The target was an elongation of very long chain fatty acids protein 4-like sequence from Cynipoidea. The site combined its N-terminal helical region with a loop rich in small residues and a pair of adjacent tyrosines.

Target: MGLTETYNYYYHEVADPRVKNWPLMGDPWPTLLIIASYLYFVFQYGPQFMKNRPAYELKTFIQFYNLFQVFANAYIVSEFLAVYPDATALRCVTSDPSWNPDAVRALKACYCVTLLKIVDLIETGLFVLRKKKNQISFLHVYHHISTLHFSLALTRYYGGGMAVLYPALNCAVHVTMYSYYFLSSIEGIKEVVHPIKRYITMIQMVQFIFMMLHTLVSLKPSCNFPKLPPCLLFGNLLFNFYLFYNFYKKAYSDPKKTKKGLRDSI

The starting binder was a nanobody, numbered sequentially along its chain: QVQLVESGGGLVQAGGSLRLSCAASGSTFSLLNVGWYRQAPGKQRELVAAISGLGNTGYADSVKGRFTLSRDNAKNTVYLQMNSLKPEDTAVYYCNVLDRDDYWGQGTQVTVSS

Predicted structure:
């Protein structure tokens, strides 16, 4: 089989026909352009543009952005819980390929996750504009790009079933995380919530452990889920956990560094 | 236009099992999403189970836990294993490309006696 035939088979023919005409789902080029533009802005154009400029404050926009993230992530969690109310996604269940309303609802929630992971890229741009270069770590960039890629693959190939646990848990953690960021921007409340900053990072690490354990359910011989995707996801989750663990040790084992913001972990 | 042919129906006592087969010829079978439908006398045809080209499955609530879909792409065949059959499962069973409204086969009769 030639390269063109292999590409056409895996990208077009085996992909979910229900999402074929949805924005970003039919062709790889718009998403590749978004990622390329993100990397170019973050590492080349943005820093050069800001070289001789004072940092932008953007406080009101960031508060709105954090609040939007809280509601968007909570909406997605509520949609997944509506389709899988009894923790059904913890068991070996594949995605329903039909046009049944619940199947389509879960698929649309997966699509919303992909769109929201693109919106997540704005955060790195805010770090550039605020001259927060220390917040733009390899962990931060890798996590955003890899999460976008896996969310895209989820929507195109496995939108529903046990695989929704990954975005559902991620969105739930993001509700907690962005709620913390929003509350910490409010005078008087900042001091009350500051002690939970460490636990926001711990919840993120626990998330990766729980997700890795979930991939083991899909790898069981008794589970009919295809085995290559969970293997790839496990490897990526392990690498993300390694990066977060190193961040956690560095941020919270040095007393001078304990006050550093949690935004490095996004 | 791909034609799918049903087989494996029959008469069985309540609590029994049957395995239905949905066979096709053609090079594109491995890409097909296949649905199993049933139609009892005087009722509308309803989707009971679906399987994607990648092996993802979905089941109607009335059959969940009792029916199992599988596919063998080398044989261009989808199997519906029906366990713990009930008299309510009595119907003509059809397979088709998922959500296609035409090209229905003759179906296969499943009768579950009490």

CDR2 made most of the starting contacts, against target Val14, Thr94, Ser95, Pro97, Tyr157 and Tyr158, while CDR3 met Pro97 and Trp99. All structures and outcomes were computed, and none was tested by experiment.

## Step 1: L31Y/A50R/L54F

In CDR1, Leu31 grazed target Tyr9; in CDR2, Ala50 lay against Pro97 and Leu54 against Val14, Tyr157 and Tyr158. Predicted binding after L31Y/A50R/L54F was far worse than the parent's, with no reliable pose. All three side chains grew, so crowding was possible, but none could be singled out.

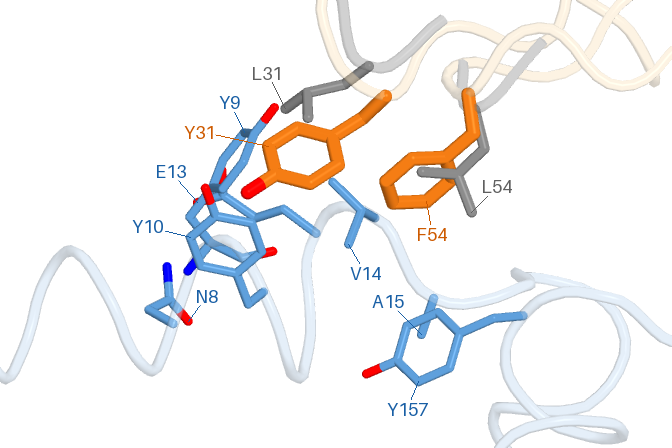
L54F and L31Y overlaid on the parent's pose near target Tyr9, Val14 and Tyr157, with old side chains gray, new ones orange and target residues blue. Throughout, dashed lines are the polar contacts of just the one model drawn; the discussion ignores those that don't recur across predictions.

## Step 2: S30F/L31P/L54V

Ser30 and Leu31 both brushed target Tyr9, and Leu54 sat in the Val14/Tyr157/Tyr158 patch. The variant's predicted binding was judged far worse, and it found no convincing placement. Proline may have distorted CDR1, or the shorter valine may have lost hydrophobic contact.

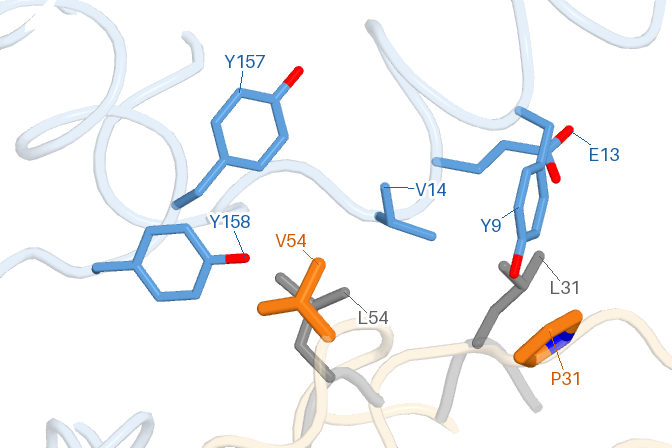
L54V and L31P with target Tyr9, Val14, Tyr157 and Tyr158.

## Step 3: L31R/A50M/G55Y

Leu31 and CDR2's Gly55 only skimmed target Tyr9 and Thr94, respectively, while Ala50 rested on Pro97. The prediction flagged a large affinity loss, without a dependable pose. Glycine often permits turns that other residues strain, one possible explanation among several.

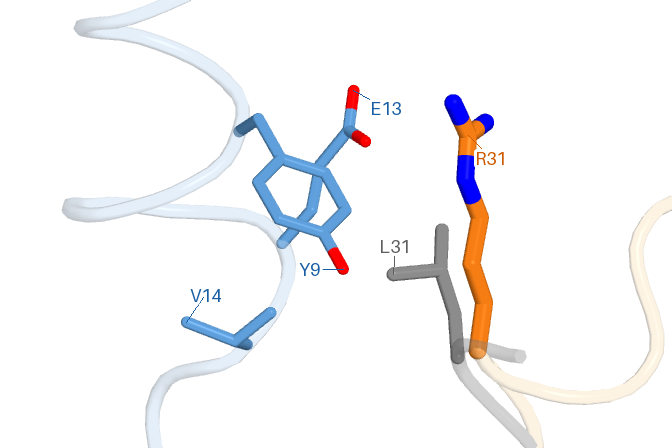
L31R overlaid on the parent's pose beside target Tyr9, Glu13 and Val14.

## Step 4: S30E/L54W/D99L

Ser30 lay at the edge of target Tyr9, Leu54 occupied its hydrophobic patch, and CDR3's Asp99 packed and hydrogen-bonded against Trp99. The variant was predicted to associate less readily than the parent.

The pose shifted. Trp54 met target Tyr158 and Pro226 instead of Val14 and Tyr157, Leu99 lay against Pro17 and Trp99 without the hydrogen bond, and Glu30 made a backbone hydrogen bond to Tyr9. Binder Asn56 lost its bond to the Tyr157 backbone, and Thr57 its bonds to Thr94. Extra packing by CDR1 and CDR3 apparently did not repay those polar losses.

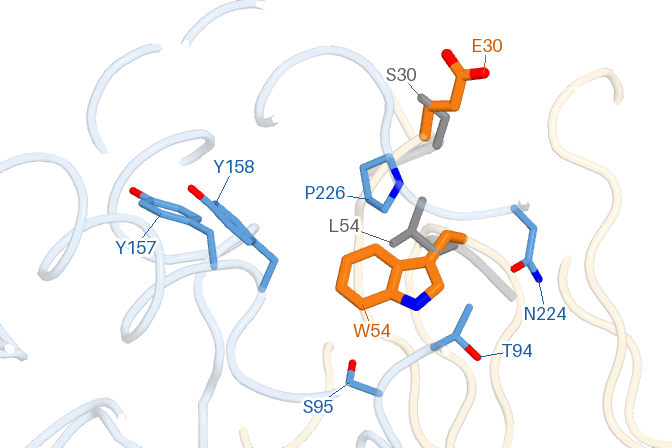
L54W and S30E, with the parent overlaid on the new pose, and target Thr94, Tyr157, Tyr158 and Pro226.

## Step 5: F29L

Phe29, in CDR1, had no persistent contact with the target. In the prediction, F29L looked like a large step backward and gave no trustworthy pose. The contacts did not explain this; an indirect effect on loop shape was possible.

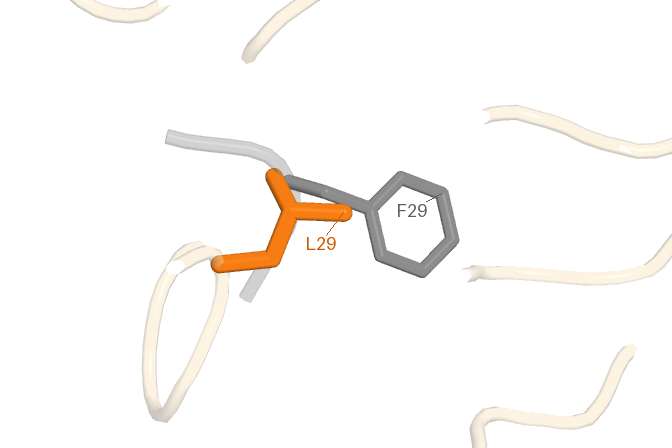
F29L, with no target residue near enough to draw.

## Step 6: L54I/T57V/Y59R

Within CDR2, Leu54 met the hydrophobic patch, Thr57 hydrogen-bonded to target Thr94 and Ser95, and Tyr59 grazed Asp96. Modelled binding after these substitutions was far worse, and the placement was uncertain. Valine keeps threonine's shape but lacks its hydroxyl, which may have cost a bond to Thr94.

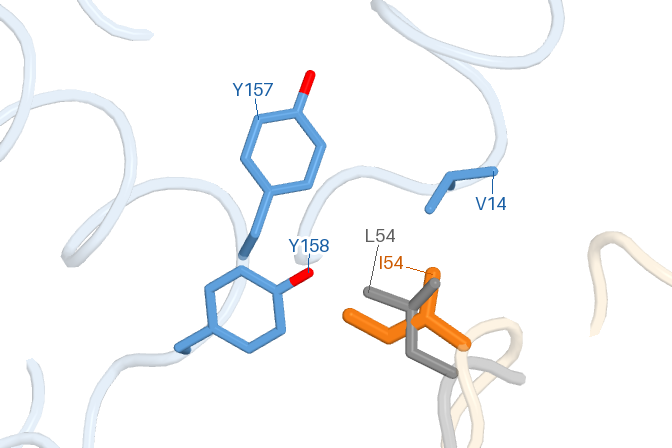
L54I beside target Val14, Tyr157 and Tyr158.

## Step 7: L54F

Here Leu54, against target Val14, Tyr157 and Tyr158, was changed alone. Set against the parent, the variant's predicted binding was judged far worse, with no settled pose. An aromatic ring suits such neighbours chemically, so the difficulty may have been fitting it within this parent's loops.

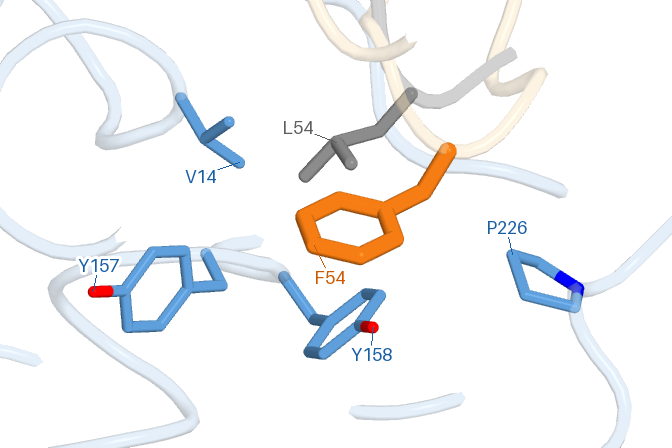
L54F with target Val14, Tyr157, Tyr158 and Pro226.

## Step 8: S30I/L54Y/N56V

Ser30 brushed target Tyr9 and Leu54 filled the patch. Asn56, in CDR2, lay along Thr94 and Ser95 and hydrogen-bonded to Ser95 and the Tyr157 backbone. A large affinity loss was predicted, and no credible pose emerged. Valine cannot make the amide's hydrogen bonds, which plausibly contributed.

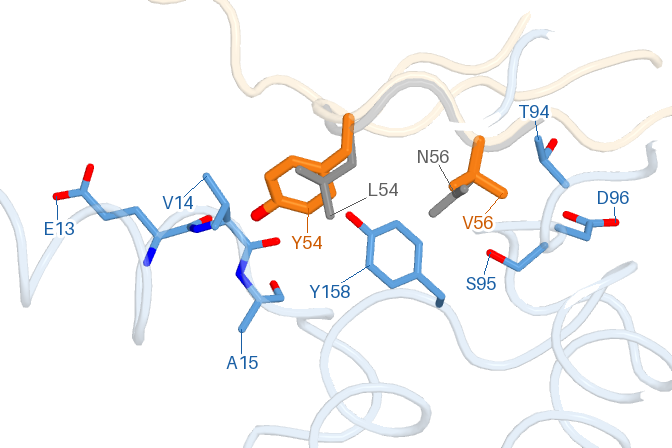
L54Y and N56V overlaid on the parent's pose near target Val14, Thr94, Ser95 and Tyr158.

## Step 9: N33D/S52G/N56S

CDR1's Asn33 lightly touched target Pro17, CDR2's Ser52 rested on Pro97, and Asn56 bridged Ser95 and Tyr157. The variant was expected to associate far less readily and could not be placed reliably. Serine may have been too short for that bridge, though the new charge at 33 was also suspect.

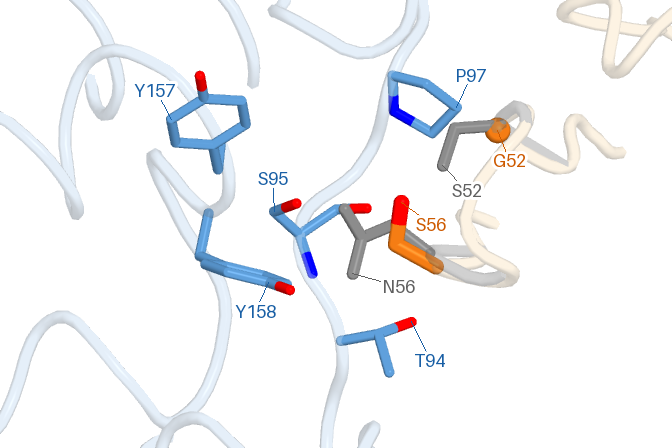
N56S and S52G overlaid on the parent's pose near target Ser95, Pro97 and Tyr157.

## Step 10: L31T/L32I/R100D

Leu31 skimmed target Tyr9, while neither Leu32 in CDR1 nor Arg100 in CDR3 held a lasting contact. As modelled, this mutant looked like a major setback, with no clear pose. Such sparse contacts offered no explanation.

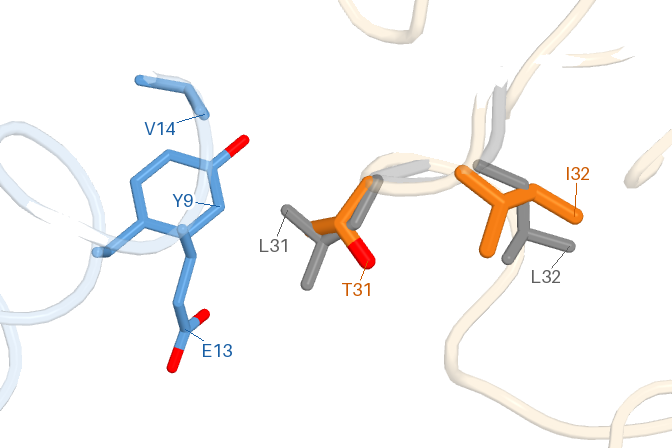
L31T and L32I overlaid on the parent's pose near target Tyr9, Glu13 and Val14.

## Step 11: L31Y

Leu31, at the fringe of target Tyr9, was now replaced alone. Predicted binding after L31Y was far worse, again without a reliable pose. A residue with little target contact was evidently not free to change, perhaps because it helped shape CDR1.

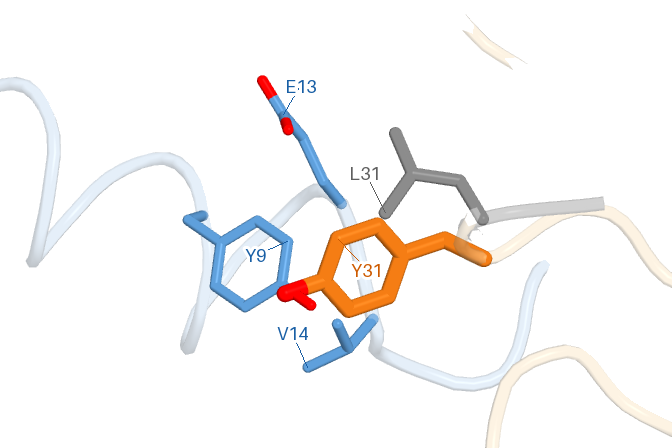
L31Y overlaid on the parent's pose beside target Tyr9, Glu13 and Val14.

## Step 12: F29L/L32S/N56Q

Phe29 and Leu32 had no regular target partners, whereas Asn56 hydrogen-bonded to Ser95 and the Tyr157 backbone. The variant's predicted binding was judged better, and it became the parent.

Gln56 kept those bonds and packed against target Thr94 and Tyr158, although binder Thr57 lost a bond to Thr94. Leu29 remained out of contact, but Ser32 met Glu13, the Leu31 backbone bonded to Tyr9, and Asn33 bonded to the backbone of Val14 and Ala15. CDR1 seemed to have settled closer to the helix. F29L had fared badly alone, so L32S, N56Q or the combination probably mattered.

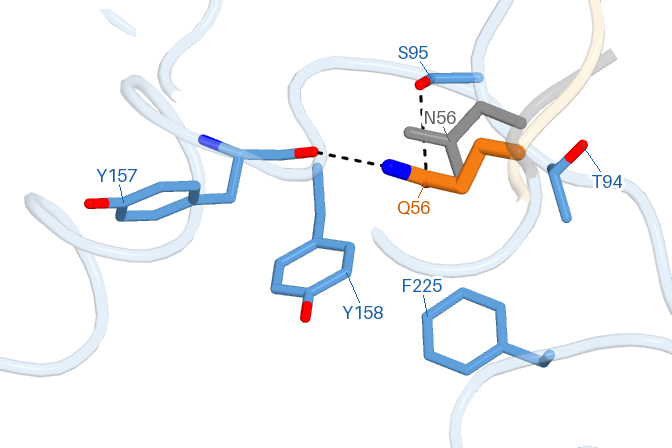
N56Q with target Thr94, Ser95, Tyr157 and Tyr158.

## Step 13: G53A

Gly53, in CDR2, made only glancing contact with target Tyr9 and Val14. The prediction flagged a large affinity gain, and G53A was carried forward. Ala53 packed against Val14, and framework Leu47 now reached target Trp99. The methyl group probably filled a small hydrophobic gap and may also have stiffened the loop.

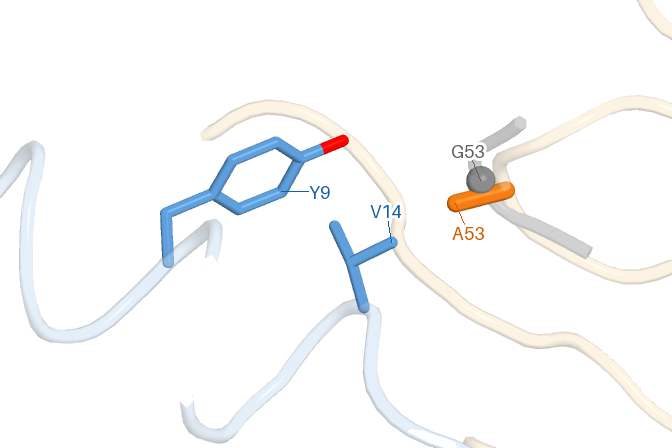
G53A beside target Tyr9 and Val14.

## Step 14: Y59I

In this parent, Tyr59 made a backbone hydrogen bond to target Asn100. The Y59I variant was predicted to associate less readily and was dropped. Ile59 held no steady contact, and binder Leu47 lost Trp99. Since the lost bond used the backbone, tyrosine probably acted indirectly, positioning this edge of the binder.

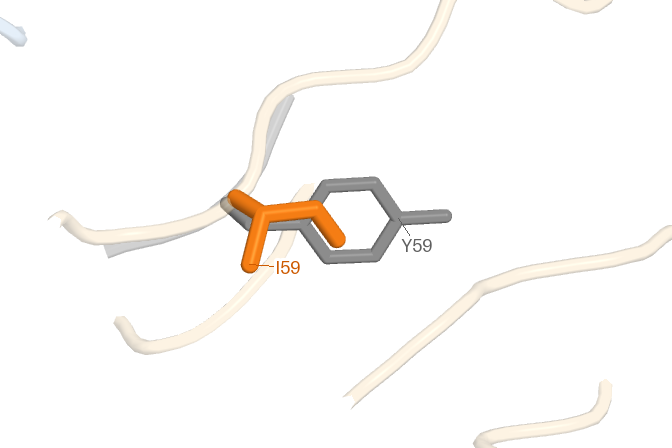
Y59I, with no target residue within drawing range.

## Step 15: L31V/N33D/L54R

The Leu31 backbone bonded to target Tyr9, Asn33 bonded to the backbone of Glu13, Val14 and Ala15, and Leu54 remained in its patch. Computationally, the mutant looked like a large step backward, with no dependable pose. Aspartate cannot donate hydrogen bonds to backbone carbonyls as asparagine can, and arginine brought charge to a hydrophobic surface; either could have hurt.

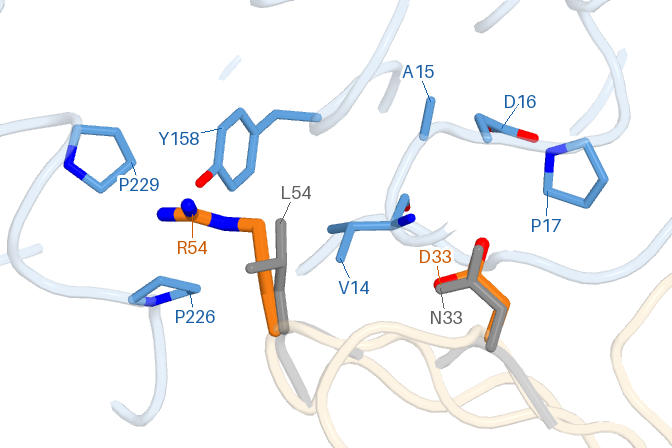
L54R and N33D overlaid on the parent's pose near target Val14, Ala15, Pro17 and Tyr158.

## Step 16: L29Y/S52G/L54F

Leu29 had no stable target contact, Ser52 just brushed Pro97, and Leu54 lay against Val14, Tyr157 and Tyr158. Predicted binding after these substitutions was better than the parent's, and they were kept.

Tyr29 packed against target Met1, Glu5 and Tyr9 and hydrogen-bonded to Thr6. Phe54 retained leucine's partners and added Pro226, while Gly52 still only grazed Pro97. The backbone bond to Tyr9 passed from binder Leu31 to Ser30, Ala50 gained Ser98, and Gln56 left Thr94. Phe54 had fared badly in step 7, so its fit probably depended on the surrounding substitutions, though none was isolated here.

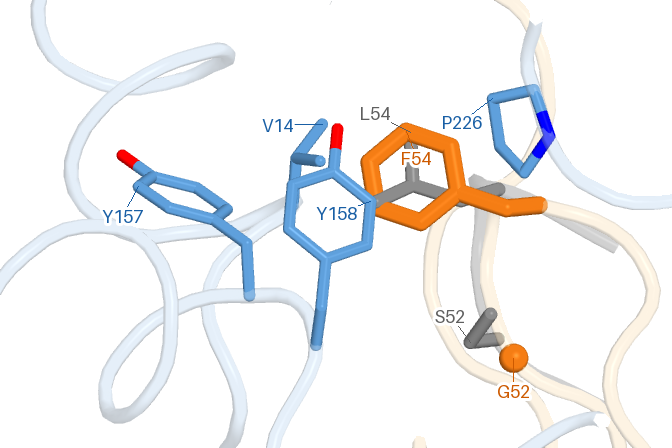
L54F and S52G with target Val14, Tyr157, Tyr158 and Pro226.

## What the target wants

The best design came from step 16 and carried F29Y/L32S/S52G/G53A/L54F/N56Q relative to the start. Its predicted binding was far better than the starting design's, with a confidently modelled interface.

Final sequence: QVQLVESGGGLVQAGGSLRLSCAASGSTYSLSNVGWYRQAPGKQRELVAAIGAFGQTGYADSVKGRFTLSRDNAKNTVYLQMNSLKPEDTAVYYCNVLDRDDYWGQGTQVTVSS

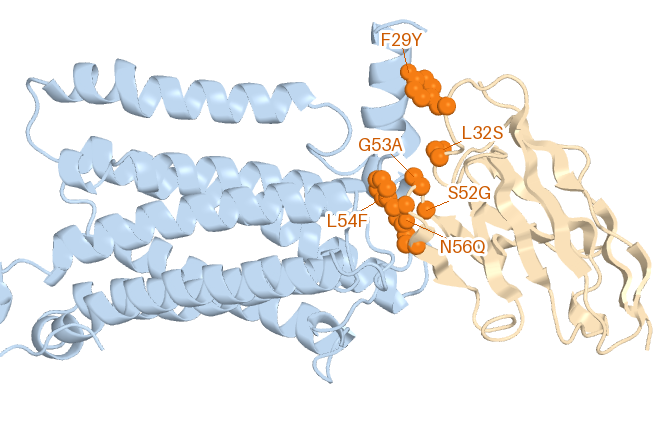
The final complex, with the target pale blue, the binder pale orange and side chains differing from the start as orange spheres.

Against the target's N-terminal region, the predictions favored tyrosine at binder position 29 for packing and hydrogen bonding, small Ser32 beside Glu13, and an amide at 33 to bond the backbone from Glu13 to Ala15. The clearest single gain was alanine at 53, against Val14. Position 54 suited a hydrophobic side chain facing Val14, Tyr157 and Tyr158: leucine originally, and phenylalanine only alongside other changes.

Along the target's Ser95 to Asn100 loop, they favored an amide at binder position 56, small Ala50, hydrophobic Leu47 and Leu98, and retained Tyr59. Binder Asp99 completed the interface with a salt bridge to target Lys20.

The predictions argued against tyrosine at 31 and isoleucine at 59, and against Leu29 or Phe54 alone in the starting design. Aspartate at 33, bulk at 50, charge at 54 and loss of the amide at 56 also looked unfavorable, although each was tried only in combination.